# Side-chain replacements in a minibinder for a GntR family regulator

The target was a GntR family transcriptional regulator from an unclassified Streptomyces.

Target sequence: MTVVVFRIDRRSGVATYLQIVRQVEQALRMGALEAGDRLPTAAQVAADTKVNPNTTLKAYRELERAGLAEVRQGAGTFITRSLAPAQTVPESPLRASLAEWLNEARSQGLGGQEVTALFQSVHAAVYPTESARAAGREPVE

Starting binder sequence: RIPIYVQPYNASDEFRARLLKRLEEKGLLEKIDIKIVPFYMFPEDDEEVVEDVVRIAEKAVKRAQ

Structure prediction before any mutation:
């Protein structure tokens, strides 16, 4: 059983259950969780993070709805699918390109927090997320 | 050994060394297999992260005994 250390920020604008979902999804993308791995119980997560167990269960239900996890009665919640790339990219040219970009940003006087904000802004523009569309309950166009 | 996965906002070499040293001081390092992968979800206090990971690792090791 892999112990995932969940981190919760109650001051962010992100619902707590969604923070849990995002952390599981990231662990799957990075290969830290694999199909067959058991997630911590809602009681364990509550003890670790002070999150209401029902919030954890909601997160796990969302993962199940997405086809990433499965509740097995009496045994727990298990990962059913990987999000890791089908092949390892041990040294991508994109890594080198990103490092060059970061070095240039530093040479122009951008600090680490400024660089992170810039990346997040550009990323949101190129890869709009489900949460970005949630703010527009009415279509903008 | 107990596999532990943590996604801190800060995954610099300095932070990784600090976390591993704290785990070693508690006798936990040989009992766990820790993976540290950054996730820039929200800023956080590095020492609070270290304390949380150590506490969770201690509990996990106790449950396995």
């Amino acid at each position: 059983m892999t112990v995932v250390v969940f981190r919760i920020d109650r001051r962010s604008g992100v619902a707590t259950y969604l923070q849990i979902v995002r952390q599981v999804e990231q662990a799957l993308r990075m290969g830290a969780l694999e199909a067959g791995d058991r997630l911590p119980t809602a009681a364990q997560v509550a003890a670790d993070t002070k999150v209401n167990p029902n919030t954890t269960l909601k997160a796990y239900r969302e993962l199940e709805r997405a086809g990433l996890a499965e509740v097995r009665q009496g045994a727990g919640t298990f990962i059913t699918r990987s999000l890791a790339p089908a092949q390892t990219v041990p040294e991508s040219p994109l890594r080198a390109s990103l490092a060059e970009w970061l070095n240039e940003a530093r040479s122009q006087g951008l600090g680490g927090q400024e660089v992170t904000a810039l990346f997040q802004s550009v990323h949101a523009a190129v890869y709009p997320t489900e949460s970005a569309r949630a703010a527009g309950r009415e279509p903008v166009e | 050994r107990i596999p532990i996965y943590v996604q801190p906002y800060n995954a610099s070499d300095e932070f990784r060394a600090r976390l591993l040293k704290r785990l070693e001081e508690k006798g936990l390092l040989e009992k766990i297999d820790i993976k540290i992968v950054p996730f820039y979800m929200f800023p956080e206090d590095d020492e609070e992260v270290v304390e949380d990971v150590v506490r969770i690792a201690e509990k996990a090791v106790k449950r396995a005994q």

Every structure and effect described here was computed, and none was measured.

## Phe42 to Tyr

Replacing the binder's Phe42 with Tyr was expected to reduce affinity greatly. In the starting template, this loop residue rested against target Arg7, Ile8 and Asp9. The variant could not be placed reliably, suggesting that the site tolerated an added hydroxyl poorly.

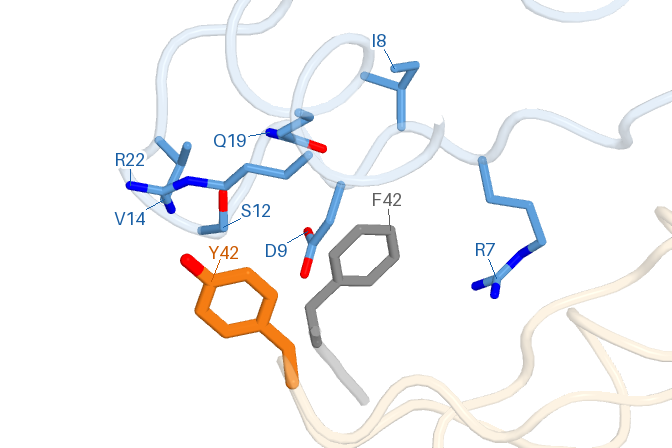
Phe42 (gray) to Tyr (orange), with target residues including Arg7, Ile8 and Asp9 in blue. Here and below, any dashes link polar atoms that lie close in one sampled model; the text goes by what most predictions agree on, which may be fewer bonds.

## Pro3 to Lys

Lower affinity was expected from Pro3 to Lys, in the binder's first strand. Proline had touched target Thr2 and paired with the Val3 backbone. The lysine variant's position was uncertain, leaving the loss unexplained.

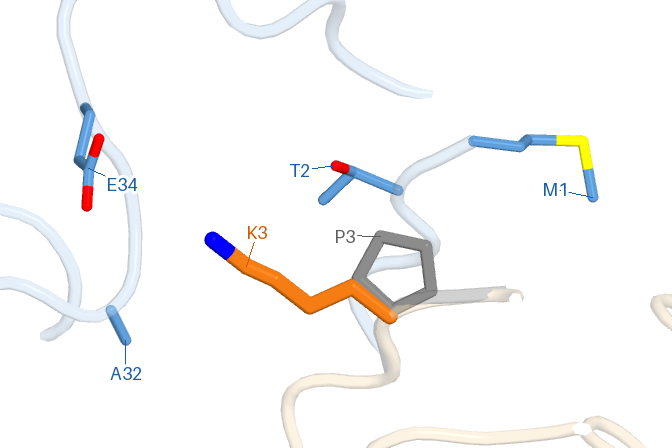
Pro3 to Lys near target Met1, Thr2, Ala32 and Glu34.

## Gln7 to Asn, Arg18 to Lys, Phe39 to Glu and Arg55 to Lys

Together, these replacements were expected to reduce affinity sharply, and no dependable complex emerged. Binder loop residues Gln7 and Phe39 had met target Gln23 and Gln26. In the binder's helices, Arg55 had hydrogen-bonded to the target's Asp48 backbone, while Arg18 lacked a steady partner. Exchanging an aromatic ring for a carboxylate may have cost packing, but that change was not isolated.

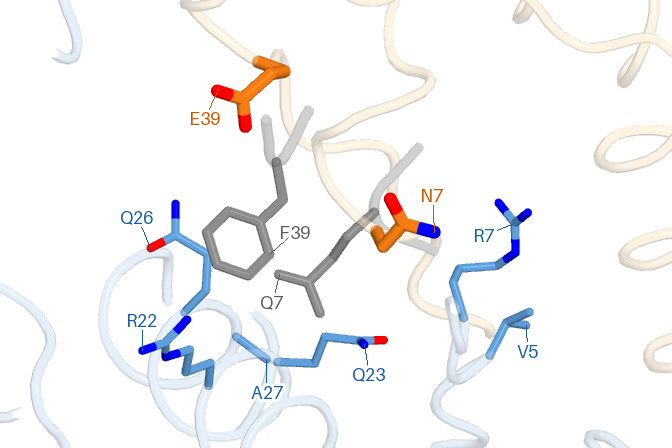
Gln7 to Asn and Phe39 to Glu, overlaid on the template's pose near target Arg22, Gln23 and Gln26.

## Pro3 to Trp, Met41 to Gln and Glu44 to Tyr

A large reduction in affinity was expected for this variant. In the template, loop residue Met41 lay against target Gln19 and Gln23, and Glu44 formed a salt bridge with target Arg7. Tyrosine could not supply that charge, and tryptophan added bulk to the first strand, but without a trustworthy pose the cause remained open.

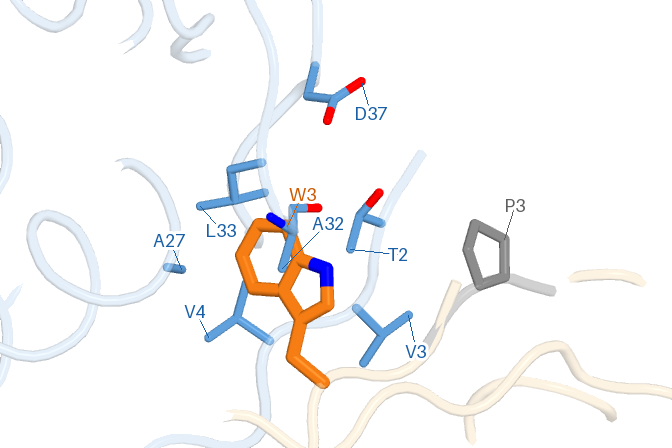
Pro3 to Trp, overlaid on the template's pose near target Thr2, Val3 and Ala32.

## Tyr5 to Ile, Phe39 to Tyr and Glu44 to Asp

This combination was expected to enhance affinity and became the template. In the first strand, Ile5 kept tyrosine's backbone pairing with target Val3 and Val5 and its contact with Ala27 and Ala32, while also reaching Thr2, Val4 and Leu33. A branched aliphatic group plausibly suited this largely nonpolar patch.

Binder Tyr39 still lay along target Arg22, Gln23 and Gln26 and added a backbone hydrogen bond to Arg7. The shorter Asp44 both packed and paired its charge with that arginine. No single replacement could be credited.

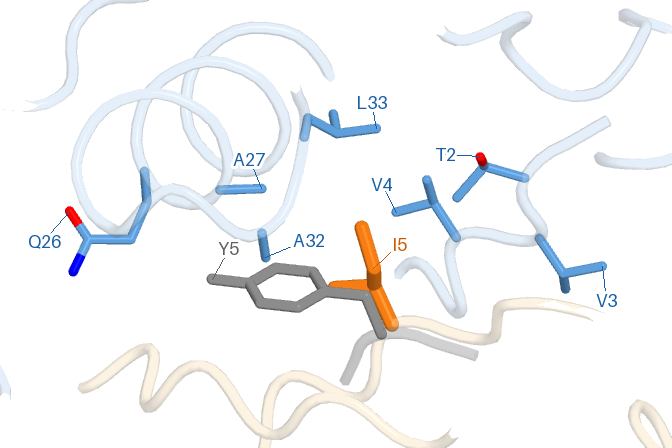
Tyr5 to Ile among target Val4, Ala27, Ala32 and Leu33.

## Phe42 to Tyr, Arg55 to Tyr and Arg63 to Lys

Affinity was expected to fall steeply with these replacements. Tyr42 touched target Asp9 and Ser12, giving up phenylalanine's hold on Arg7 and Ile8. The binder's second helix also lost its hydrogen bonds to target Asp48 and Gln44. Given its earlier effect alone, Tyr42 probably contributed.

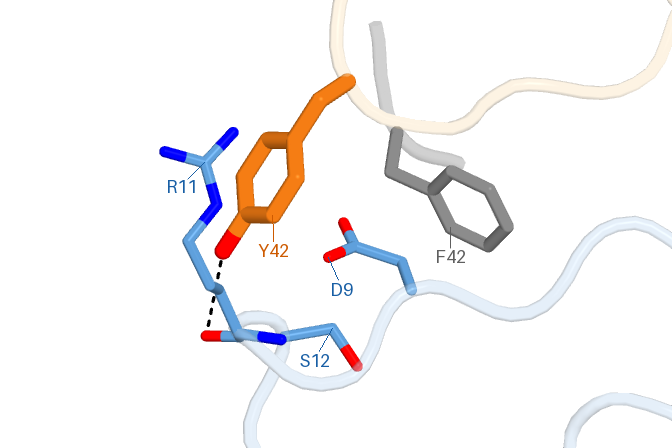
Phe42 to Tyr near target Asp9, Arg11 and Ser12, with the template overlaid on the variant's pose.

## Phe42 to Trp, Asp44 to Glu and Ile56 to Phe

These larger side chains were expected to reduce affinity. Trp42 retained only target Asp9, whereas Glu44 preserved the salt bridge to target Arg7. In the second helix, Phe56 added target Val3 and Thr49 to isoleucine's partners, Val5 and Asp48. The wider contact apparently failed to offset the losses in the loop.

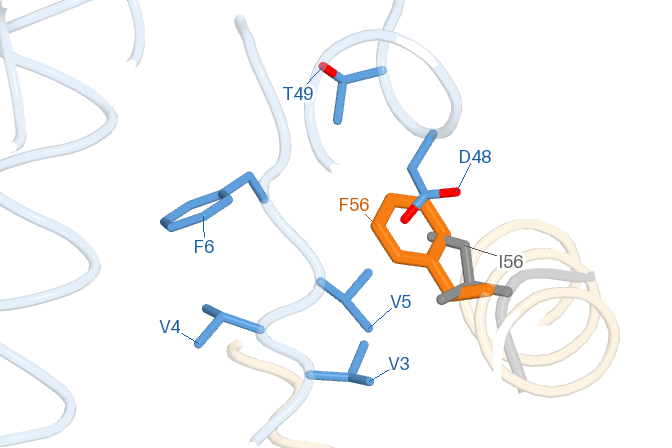
Ile56 to Phe beside target Val3, Val5, Asp48 and Thr49.

## Pro3 to Lys alongside Ile5

On this template, Pro3 to Lys was expected to leave affinity about the same, and it was not kept. Lysine added hydrogen bonds to the backbones of target Met1 and Ala32 and a salt bridge with Asp37. Binder Ile4 and Ile5 lost some packing, perhaps cancelling the benefit.

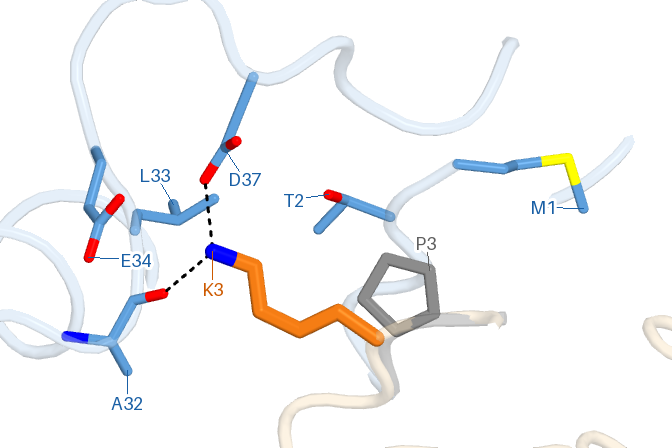
Pro3 to Lys beside target Met1, Ala32 and Asp37.

## Tyr9 to Phe, Val37 to Ile, Phe42 to Ser and Arg55 to Lys

This set was expected to reduce affinity severely, and no reliable binding mode was found. Binder Tyr9 had only grazed target Arg7, while Val37, in the second strand, had lain against target Gln26 and Met30. Losing the Phe42 ring was a plausible cause, although the milder replacements could not be excluded.

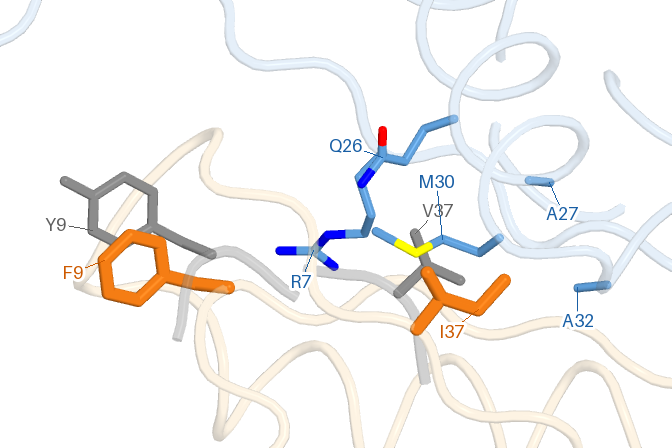
Val37 to Ile and Tyr9 to Phe, with target Arg7, Gln26 and Met30.

## Lys35 to Tyr

Lys35 to Tyr, in the binder's second strand, was expected to reduce affinity. Both side chains touched target Ala32, but only lysine hydrogen-bonded to its backbone. An amine on a flexible chain probably reached that carbonyl more easily than a rigid phenol could.

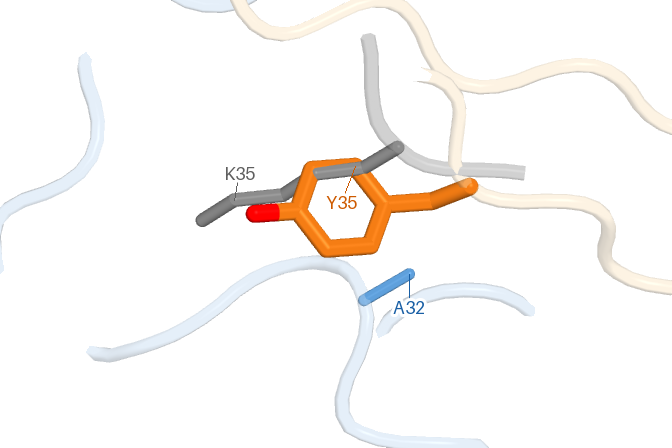
Lys35 to Tyr next to target Ala32.

## Arg63 to Lys

Little change in affinity was expected from Arg63 to Lys, late in the second helix, and the template stood. The hydrogen bond to target Gln44 disappeared, while binder Lys59 gained a salt bridge with target Asp48. The lost bond seemed either dispensable or compensated.

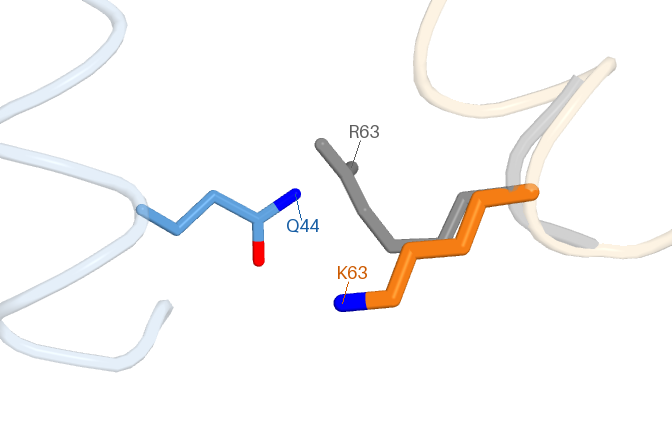
Arg63 to Lys next to target Gln44.

## Ile5 to Tyr, Val6 to Ile, Tyr39 to Phe and Asp44 to Glu

Largely a return to the starting sequence, this variant was expected to have much lower affinity. Tyr5 lost target Thr2, Val4 and Leu33, Phe39 lost target Arg22 and the backbone bond to Arg7, and Glu44 kept only its salt bridge. New contact between binder Ile6 and target Val5 apparently did not compensate.

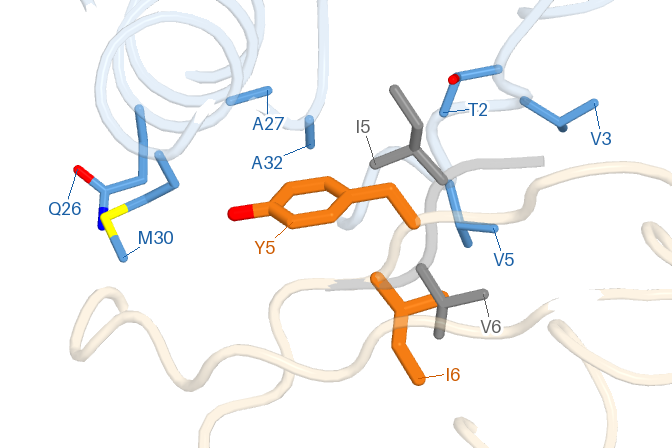
Ile5 to Tyr and Val6 to Ile near target Val3, Val5, Ala27 and Ala32.

## Lys35 to Asn, Pro43 to Ala and Ile56 to Ala

Shrinking these side chains was expected to reduce affinity greatly. Asn35 lost the hydrogen bond to target Ala32, Ala56 scarcely reached target Val5 and Asp48, and loop position 43 stayed peripheral. The missing bond echoed Lys35 to Tyr, though removing proline might also have loosened the loop.

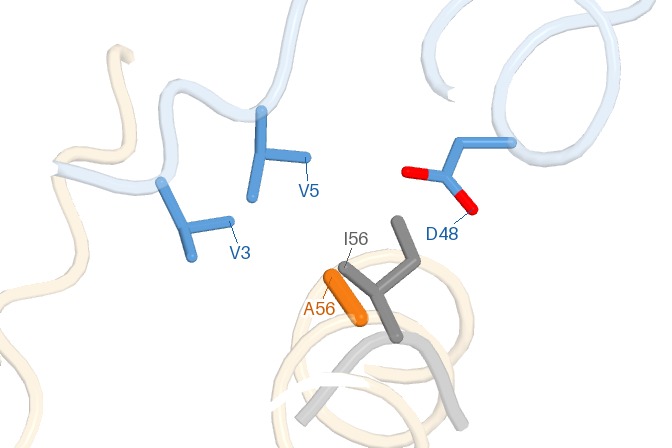
Ile56 to Ala opposite target Val3, Val5 and Asp48.

## Ile5 to Leu, Gln7 to Glu and Arg63 to Tyr

A large loss of affinity was expected here, and the binder's placement became uncertain. Leucine altered the branching that had fitted against target Val4 and Leu33, glutamate put a charge where glutamine had met target Gln23, and tyrosine replaced the partner of target Gln44. Their effects could not be separated.

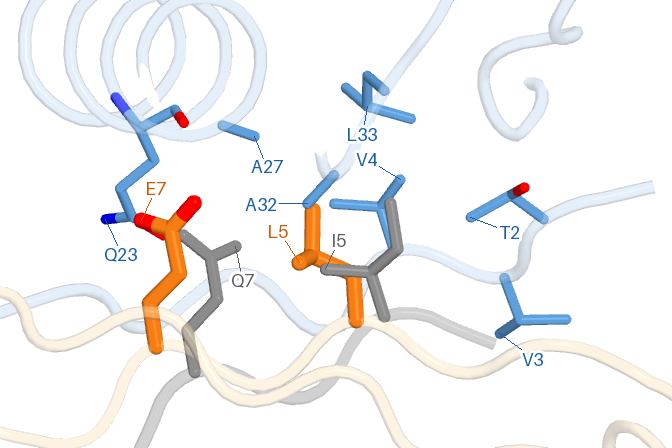
Ile5 to Leu and Gln7 to Glu near target Val4, Gln23 and Leu33.

## Gly27 to Lys

With Gly27 to Lys, expected affinity was essentially unchanged, and the template was retained. Neither residue made lasting contact with the target from this binder loop.

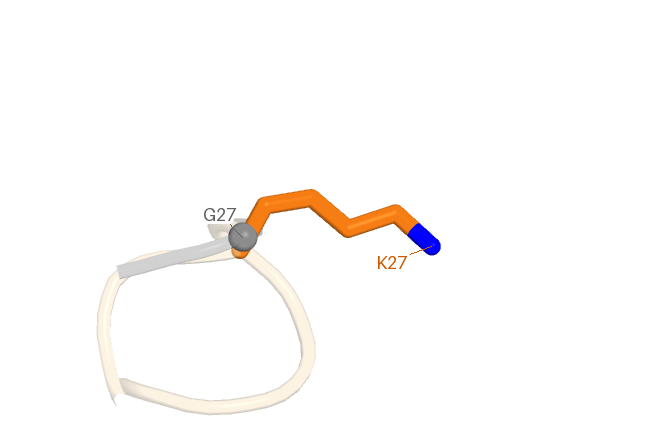
Gly27 to Lys, with no target residue close enough to show.

## Pro8 to Ala, Phe42 to Met, Arg55 to Pro and Lys59 to Leu

These replacements were expected to reduce affinity strongly and gave no credible pose. Binder Pro8 and Lys59 had merely brushed the target. Likelier causes were the loss of the aromatic ring against target Arg7, Ile8 and Asp9, and a proline that could distort the second helix.

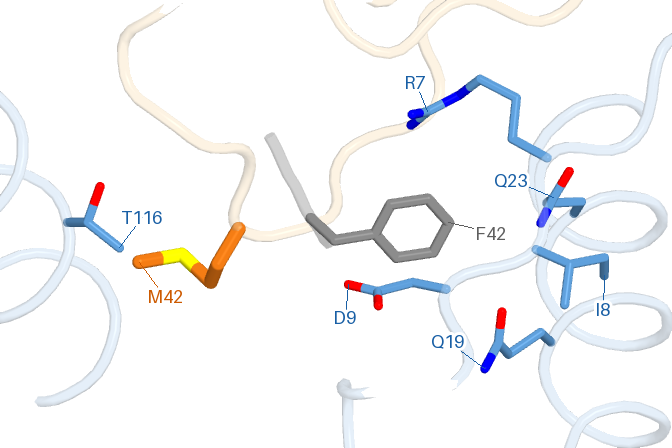
Phe42 to Met, overlaid on the template's pose near target Arg7, Ile8 and Asp9.

## Ile56 to Ala

Alone, Ile56 to Ala was expected to enhance affinity, and it was carried forward. Alanine surrendered most of the contact with target Val5 and Asp48, but binder Val6 now met that valine and Lys59 formed a salt bridge with that aspartate. The smaller residue may have let its neighbours settle differently. In hindsight, Asn35 or Ala43 probably accounted for the earlier loss in combination.

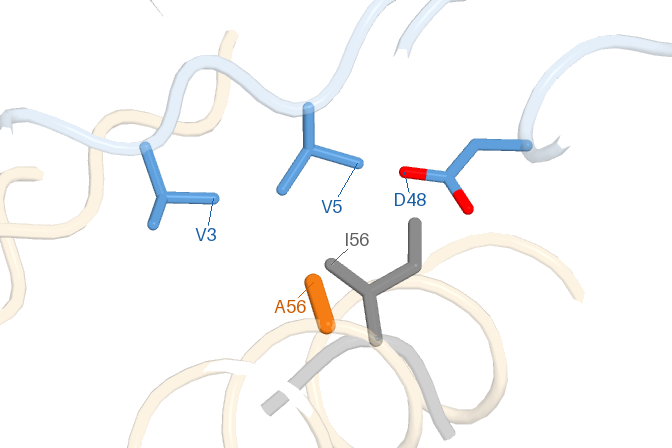
Ile56 to Ala beside target Val3, Val5 and Asp48.

## Pro3 to Lys, Gln7 to Met, Met41 to Asp and Ala56 to Ile

This variant was expected to enhance affinity greatly and became the template. Lys3 again engaged target Met1, Ala32 and Asp37. Met7 exchanged glutamine's hydrogen bond to target Gln23 for packing along Gln23 and Gln26, plus a backbone bond to target Arg7. Where Met41 no longer had a steady partner, Asp41 formed a salt bridge with target Arg22. Ile56 regained target Val5 and Asp48.

Since neither Lys3 nor Ile56 had been favored in single replacements, Met7 and Asp41 were plausible contributors, although neither was tested alone.

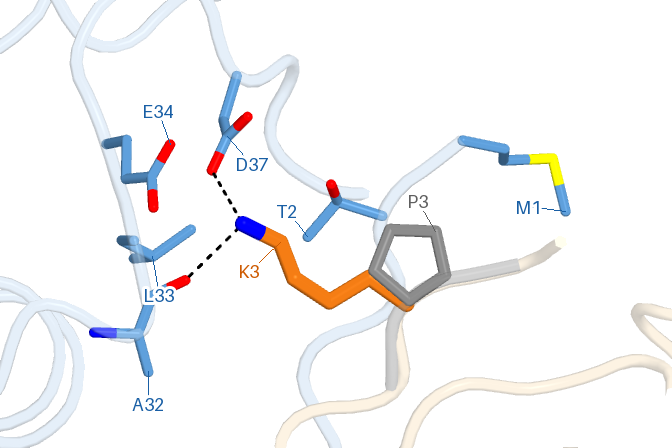
Pro3 to Lys among target Met1, Thr2, Ala32 and Asp37.

## Arg1 to Tyr, Ile5 to Met, Tyr9 to Phe and Asp41 to Leu

Affinity was expected to drop sharply with this set. Met5 preserved isoleucine's contacts and added target Ala27, while binder positions 1 and 9 had little or no contact before or after. Leu41 could not pair with target Arg22, making the lost salt bridge a likely but unproven cause.

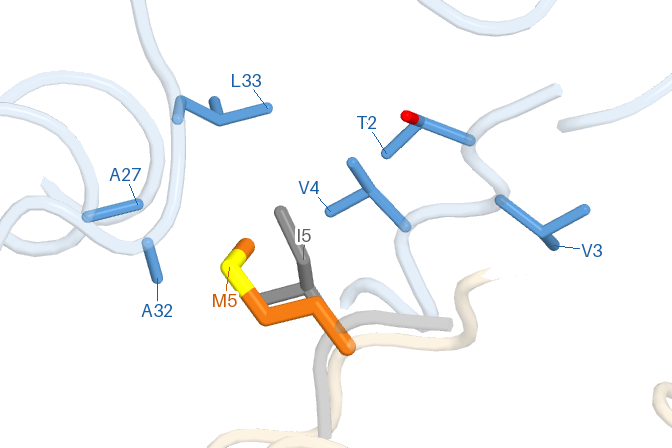
Ile5 to Met among target Val4, Ala27, Ala32 and Leu33.

## What the target wants from a binder

The best design, with far higher predicted affinity than the start, carried Pro3 to Lys, Tyr5 to Ile, Gln7 to Met, Phe39 to Tyr, Met41 to Asp and Glu44 to Asp.

Final sequence: RIKIIVMPYNASDEFRARLLKRLEEKGLLEKIDIKIVPYYDFPDDDEEVVEDVVRIAEKAVKRAQ

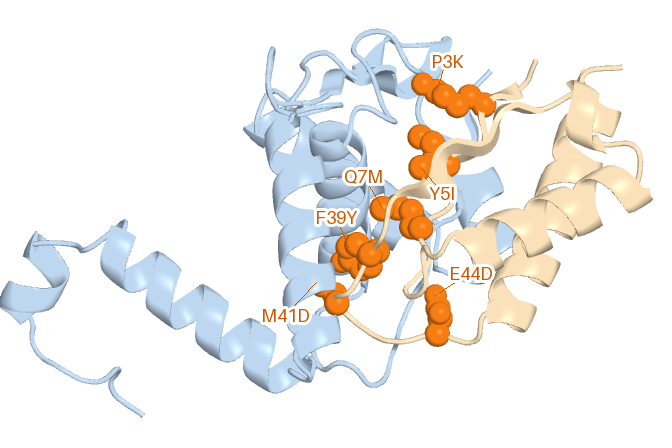
The final complex, with the target pale blue, the binder pale orange and side chains that differ from the start as orange spheres.

The predictions favored a binder strand paired with target Met1, Val3 and Val5, placing aliphatic Ile5 against target Val4, Ala32 and Leu33. Nonpolar or aromatic side chains at binder positions 7, 37 and 39 covered the target helix around Gln23 and Gln26, while short acidic ones at 41 and 44 met target Arg22 and Arg7. These preferences came from combined replacements.

Single replacements supported keeping binder Phe42 against target Arg7, Ile8 and Asp9, and Lys35 within bonding reach of the target's Ala32 backbone. The value of Lys3, and of Ile or Ala at binder position 56, appeared to depend on the surrounding sequence. The predictions disfavored every variant that replaced Phe42 or Lys35, along with combinations that removed the negative charge at 41 or 44 or introduced one at 7 or 39.